The target was a Hedgehog/Intein (Hint) domain-containing protein from Alphaproteobacteria: MSCDLNNLSVLAYANGFTLWHYTTEDVDTDVDDADYFLDARDLLKVGDMILANTETAEASPKGGIFRVLAVSDTSVDVSNMTAVGATNT

The starting design was a 91-residue minibinder: SMIELIIDKIIEIAKKAGLSKKVRDFIIKQLEEMKANSRRTSPNALAGMLKGILQIVKMMLKKVSKKDKKTIRKKKKLINMIEYLISYLQN

This is the structural model for those sequences.
Amino acid sequence: MSCDLNNLSVLAYANGFTLWHYTTEDVDTDVDDADYFLDARDLLKVGDMILANTETAEASPKGGIFRVLAVSDTSVDVSNMTAVGATNT
Amino acid sequence: SMIELIIDKIIEIAKKAGLSKKVRDFIIKQLEEMKANSRRTSPNALAGMLKGILQIVKMMLKKVSKKDKKTIRKKKKLINMIEYLISYLQN
């Protein structure tokens, strides 16, 4: 699994960090694999935050936030997704 | 509009700035989307998006060999024009 750069967008830059949005049909646990965002290694910076909509084709799509933890020539390490809106009673 | 004309100039400079294909295509796509939505997007929001693009170009400039003065000049031209539009939007 790898990212689709057409689905990655800059939302804003402030205070030394870029805020991004990413959308995908892929599962959030595939998105946090170290090679998933490799094609974005020249775009993403350590500390950036990525608002995400994952599993967008599923009956119960997910939303959340990833944080960029490390960037190298061979990997982009992002956090596990912090879920947003996971409960609705 | 003046914003759209300036974005077009930034796109043309970006095509010649010695960026890798992936970075260039990303930046141009972002700029084209900004142009298409510029009449429905606040100046502050456009400026924020441009500041993010600006950081990408600055990161790419840091990777250029100091001996490659032509590529440095091209990337600085891109930076200057992006900064011009940001200033335009915030005045």
């Amino acid at each position: 699994m790898s990212c689709d750069l057409n689905n990655l967008s800059v939302l804003a830059y402030a205070n030394g960090f870029t805020l991004w949005h990413y959308t995908t049909e892929d599962v959030d646990t595939d998105v946090d694999d170290a090679d998933y965002f490799l094609d974005a290694r020249d775009l993403l910076k350590v500390g950036d935050m990525i608002l995400a909509n994952t599993e967008t084709a599923e009956a119960s799509p997910k939303g959340g936030i990833f944080r960029v933890l490390a960037v190298s020539d061979t990997s982009v390490d992002v956090s596990n997704m912090t879920a947003v809106g996971a409960t609705n009673t | 509009s003046m914003i759209e004309l300036i974005i077009d100039k930034i796109i043309e400079i970006a095509k010649k700035a010695g960026l890798s294909k992936k970075v260039r295509d990303f930046i141009i796509k972002q700029l084209e989307e900004m142009k298409a939505n510029s009449r429905r997007t606040s100046p502050n929001a456009l400026a924020g998006m441009l500041k993010g693009i600006l950081q990408i170009v600055k990161m790419m400039l840091k990777k250029v060999s100091k001996k490659d003065k032509k590529t440095i000049r091209k990337k600085k031209k891109l930076i200057n024009m992006i900064e011009y539009l940001i200033s335009y939007l915030q005045n």

The site centred on the target's strand from L8 to Y13, along with strand residues T18 and W20, helical D42 and L43, and loop residues L5, N6, D39 and L44. The binder met it with helices 2 and 3, placing its F26 among hydrophobic side chains and pairing its K22 and K63 with target D39 and D42.

All structures and outcomes here were computed, and none was confirmed by experiment. Each design was compared with its parent, the best design up to that point.

## Design 1: M60→Y

The predicted interaction with the target suffered badly with M60→Y. On binder helix 3, methionine had rested against target D42. Tyrosine kept that contact and added a hydrogen bond, so the contacts did not explain the loss, though a rigid ring may have fitted less easily than a flexible chain.

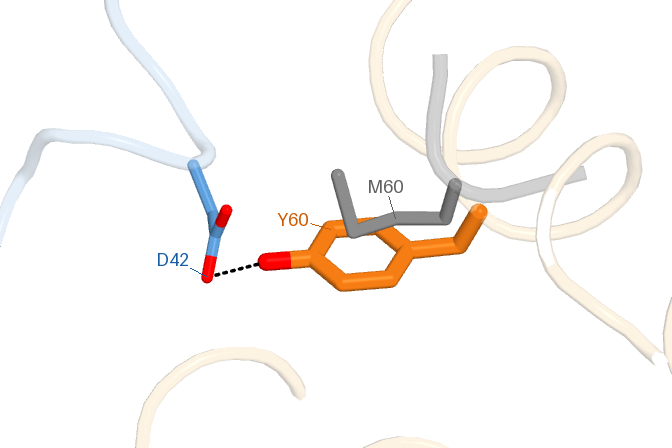
M60→Y beside target D42, with the old side chain in gray, the new one in orange and the target in blue. Each close-up shows one of several predicted models, with close polar atoms joined by dashes; a bond that most other predictions lack is treated as absent in the text.

## Design 2: G48→K

Carrying G48→K, the binder improved in predicted binding. This helix 3 position kept its backbone hydrogen bond to target Y13 and now had a side chain to lay against target A12. A positive charge may also have suited this acidic target. The design became the parent.

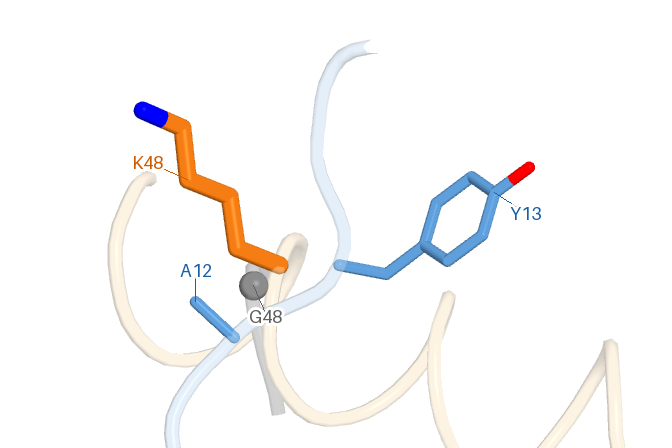
G48→K with target A12 and Y13.

## Design 3: F26→M + K29→L

The binder with F26→M + K29→L was a far weaker predicted hit than the parent. On helix 2, F26 had touched target L8, V10, W20 and L43, whereas methionine reached only L5 and L43. Leucine preserved the contact with target N6, but the binder shifted on the site. Losing the ring was a plausible cause, although this design could not separate the replacements.

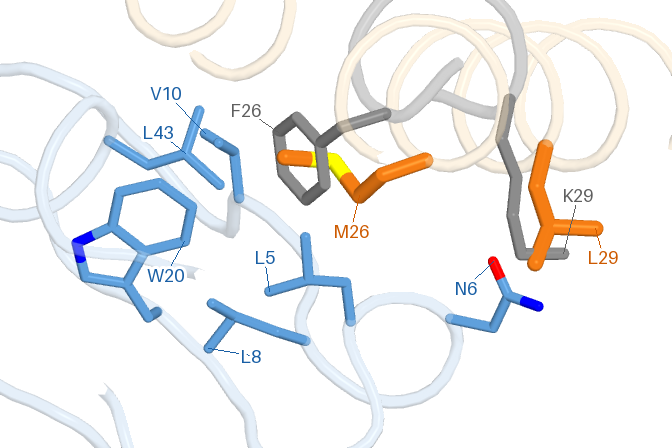
F26→M + K29→L with target L5, N6, L8, V10, W20 and L43.

## Design 4: K22→Y

The modelled interaction suffered greatly with K22→Y. The helix 2 lysine had lain against target D39 and formed a salt bridge with it, while tyrosine met target L5 instead. That hydrophobic contact was apparently a poor trade for a charge pair.

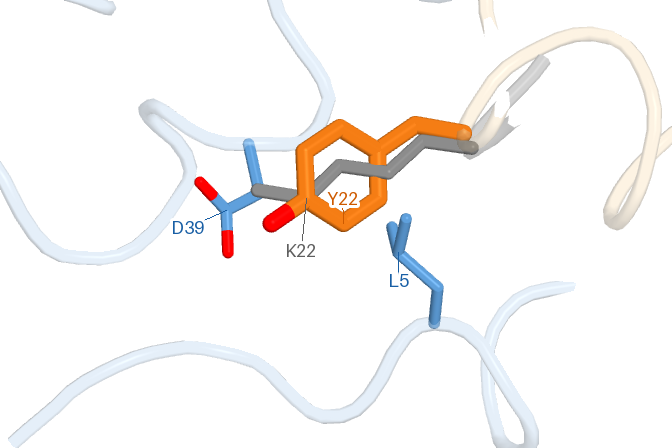
K22→Y with target L5 and D39.

## Design 5: K29→F + Q55→K

With K29→F + Q55→K, the binder was severely impaired in predicted binding. In the parent, K29 on helix 2 had touched target N6, and Q55 on helix 3 had touched target Y13. The variant could not be placed reliably on the target, so its contacts were unknown and neither replacement could be singled out.

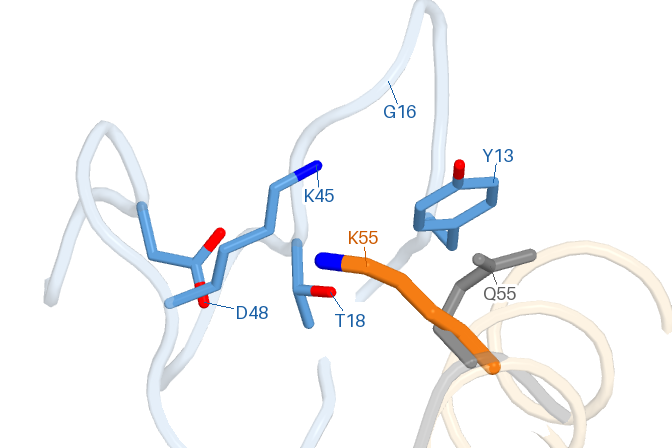
Q55→K with target Y13, G16, T18, K45 and D48.

## Design 6: K48→E

K48→E gave a much weaker predicted hit than the parent. Like lysine, glutamate touched target A12 and held the backbone hydrogen bond to target Y13. With those contacts unchanged, the reversed charge was the likely culprit, suggesting that lysine had offered more than packing.

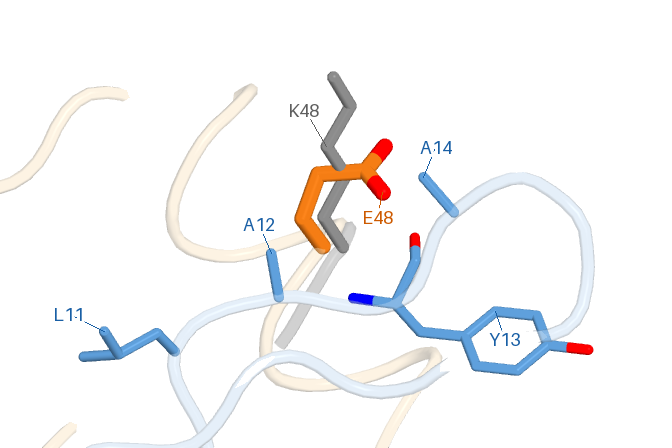
K48→E with target L11, A12, Y13 and A14.

## Design 7: F26→M

The computed interaction suffered heavily with F26→M alone. Methionine again kept target L43 and found L5 while giving up L8, V10 and W20, and binder K22 lost its packing against target D39. This replacement was thus enough for a large loss without K29→L, probably because a slim chain could not span the patch that a flat ring had covered.

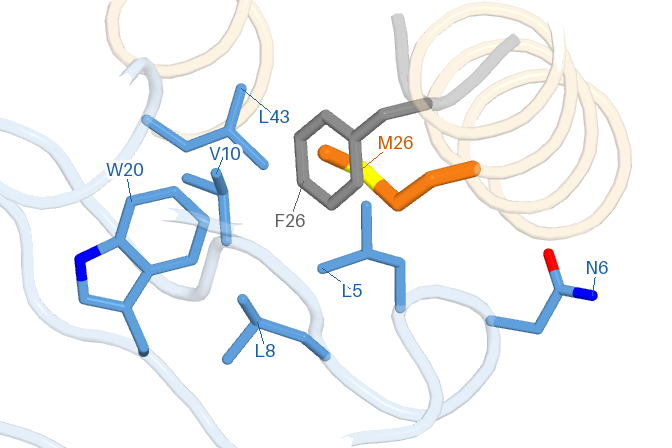
F26→M with target L5, N6, L8, V10, W20 and L43.

## Design 8: M49→F

Carrying M49→F, the binder was expected to bind less well than the parent. The helix 3 methionine had only grazed target V10, L11 and A12. Phenylalanine settled against V10, and binder Q30 gained a hydrogen bond to the backbone of target L8. These gains left the decline unexplained.

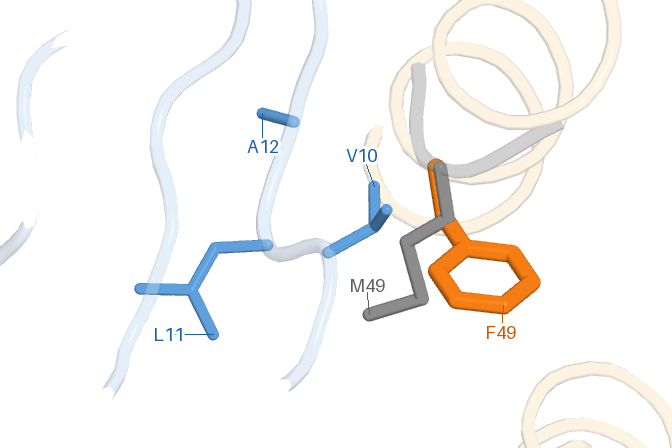
M49→F with target V10, L11 and A12.

## Design 9: Q30→H

The binder with Q30→H was a weaker predicted hit. On helix 2, glutamine had touched target S9 and hydrogen-bonded to the backbone of target V10. Histidine did both and also leaned on V10, so no lost contact explained the result. Its ring may have been less adaptable along the strand.

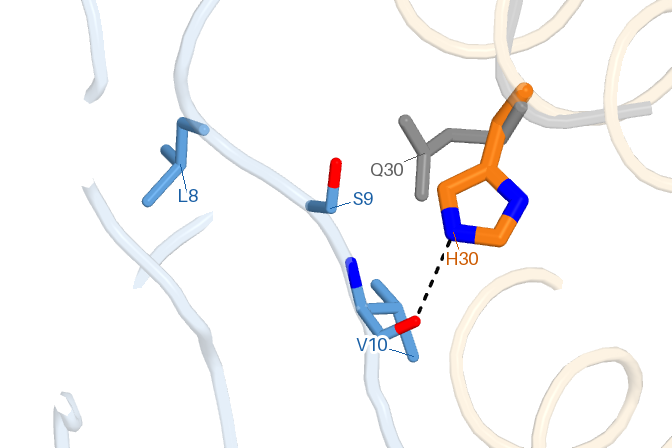
Q30→H with target L8, S9 and V10.

## Design 10: V23→W

The predicted interaction deteriorated sharply with V23→W. Tryptophan kept valine's contact with target L43 and added L5, but its helix 2 neighbours were disturbed: binder F26 lost target V10 and W20, and binder K22 no longer lay against target D39. The bulky ring seemed to displace contacts worth more than the new ones formed elsewhere.

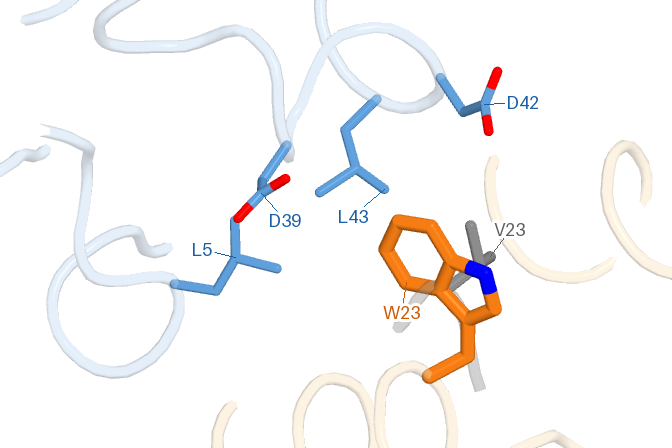
V23→W with target L5, D39, D42 and L43.

## Design 11: M49→K

With M49→K, the binder improved in modelled binding. Where methionine had hardly reached the target strand, lysine lay against V10 and hydrogen-bonded to S9 and the V10 backbone. Binder Q30 also gained a bond to the backbone of target L8. Phenylalanine had produced that bond and the V10 packing too, so lysine's own hydrogen bonds or charge probably made the difference. This became the parent, retaining G48→K.

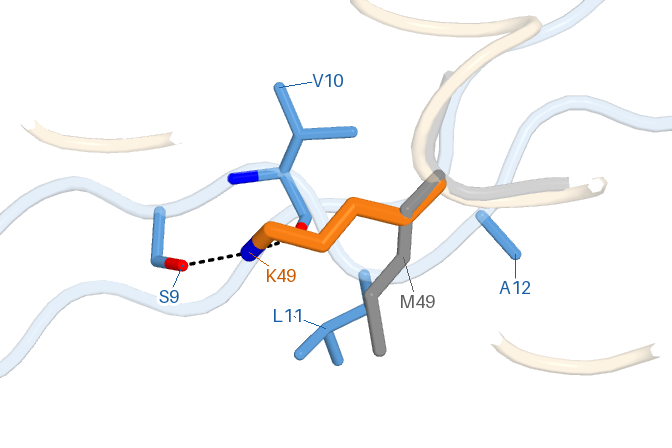
M49→K with target S9, V10, L11 and A12.

## Design 12: Q55→A

Q55→A made a weaker predicted hit than the new parent. Alanine still touched target Y13, but presumably covered less of its ring than glutamine had. Elsewhere, binder M59 picked up target L43, while binder Q30 lost its bond to the backbone of target L8.

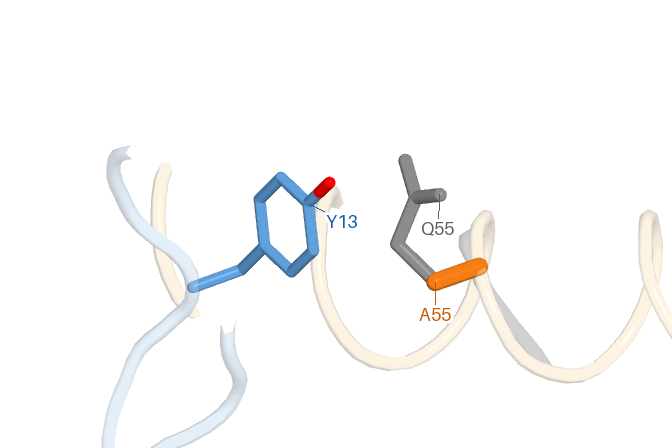
Q55→A with target Y13.

## Design 13: Q30→V + K48→M

The modelled interaction suffered badly with Q30→V + K48→M. Glutamine had hydrogen-bonded to target S9 and the backbone of L8 and V10. Valine made no lasting contact, and binder K49 lost its S9 bond and V10 packing as well. Methionine at 48 kept the contacts with target A12 and Y13 but removed a positive charge, so either replacement could have contributed.

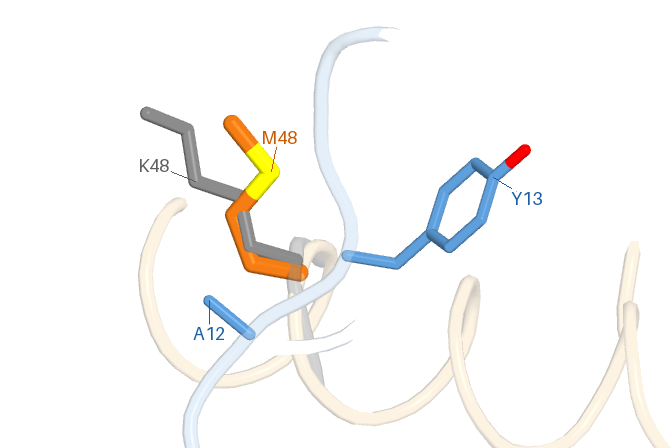
K48→M with target A12 and Y13.

## Design 14: F26→M

Carrying F26→M, now alongside K49, the binder was greatly impaired in predicted binding. Methionine once more touched only target L5 and L43, leaving L8, V10 and W20. Binder I56 reached target W20, but neither that nor the lysine at 49 appeared to compensate for the missing ring.

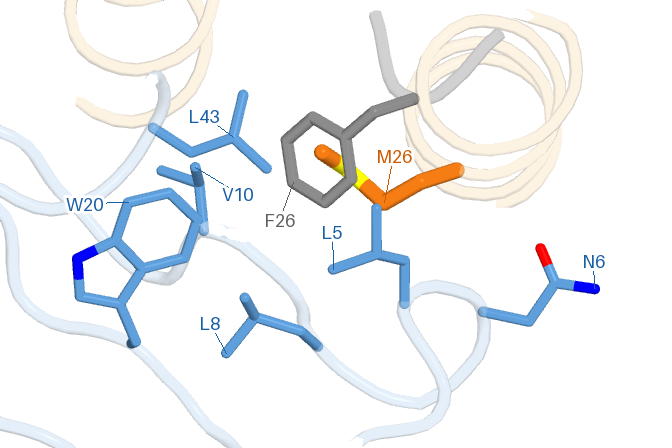
F26→M with target L5, N6, L8, V10, W20 and L43.

## Design 15: Q30→H

On the K49 parent, Q30→H gave a far weaker predicted hit. Histidine touched target S9 but kept only one of glutamine's hydrogen-bond partners, the backbone of target L8. Binder K49 also lost its bond to target S9 and its packing on V10. The penalty exceeded that in design 9, perhaps because binder positions 30 and 49 now shared a polar network.

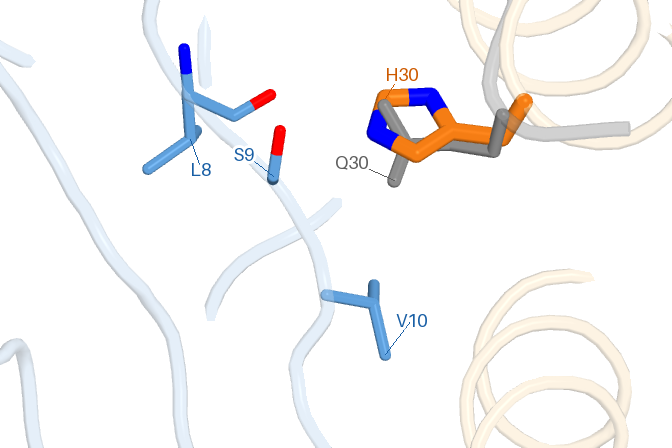
Q30→H with target L8, S9 and V10.

## Design 16: V23→I + Q55→N

The computed interaction suffered with V23→I + Q55→N. The larger isoleucine still met target L43, and the shorter asparagine still met target Y13. The contacts offered no clear cause, and the loss could not be assigned to either replacement.

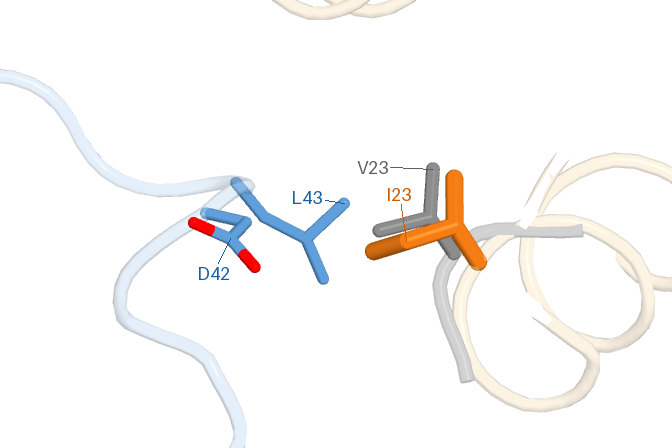
V23→I with target D42 and L43.

## Design 17: S20→K + Q30→E

With S20→K + Q30→E, the binder improved in predicted binding. Serine, in a binder loop, had made no stable contact, whereas lysine formed a salt bridge with target D42. Glutamate kept the hydrogen bonds to target S9 and the V10 backbone, while binder K29 took over the bond to the backbone of target L8. The new charge pair was an appealing explanation, but neither replacement was tested alone. Both passed into the parent.

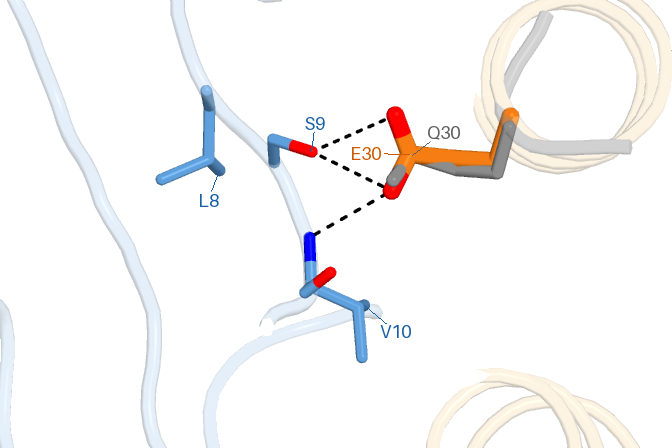
Q30→E with target L8, S9 and V10.

## Design 18: E30→F

The binder with E30→F was a much weaker predicted hit. Phenylalanine rested on target V10 but could not replace glutamate's hydrogen bonds. Binder K49 lost its bond to target S9, and binder F26 and K29 lost contacts with target L8, again suggesting that position 30 supported its neighbours.

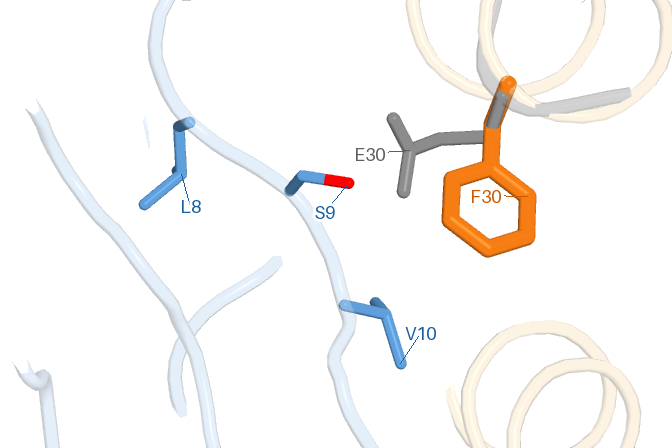
E30→F with target L8, S9 and V10.

## The final design and what the target favored

The best overall was design 17: SMIELIIDKIIEIAKKAGLKKKVRDFIIKELEEMKANSRRTSPNALAKKLKGILQIVKMMLKKVSKKDKKTIRKKKKLINMIEYLISYLQN

It carried S20→K + Q30→E + G48→K + M49→K, had a confidently modelled interface and was predicted to bind far better than the start.

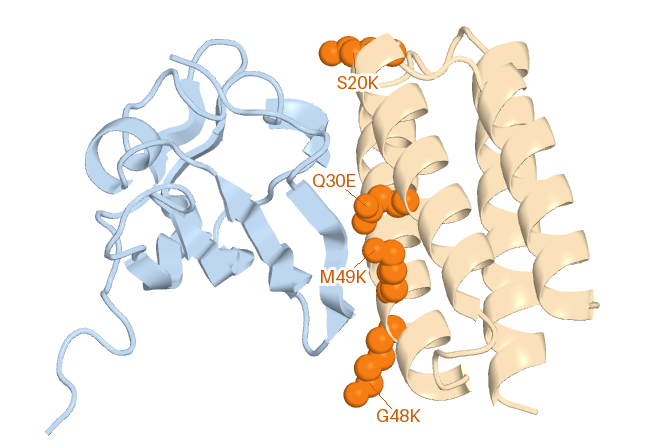
The final complex, with the target in pale blue, the binder in pale orange and side chains that differ from the start as orange spheres.

The predictions favored an aromatic anchor, binder F26, spread across target L8, V10, W20 and L43, with a small V23 beside it. Along the target strand, they favored flexible polar side chains able to bond with S9 and the backbone: glutamine or glutamate at binder position 30, the latter tested only with K20, and lysine at 49.

Around that core, they favored positive charge at particular places, with binder K22 facing target D39, binder K20 and K63 facing target D42, and binder K48 over target A12. Binder Q55 and M60 were best left in place against target Y13 and D42.

The changes to avoid were methionine at binder position 26, a negative charge at 48, alanine at 55, and new rings at 22, 23, 30, 49 or 60. Several of those rings added contacts and still lowered predicted binding, so the kind of contact seemed to matter more than simply having more of them.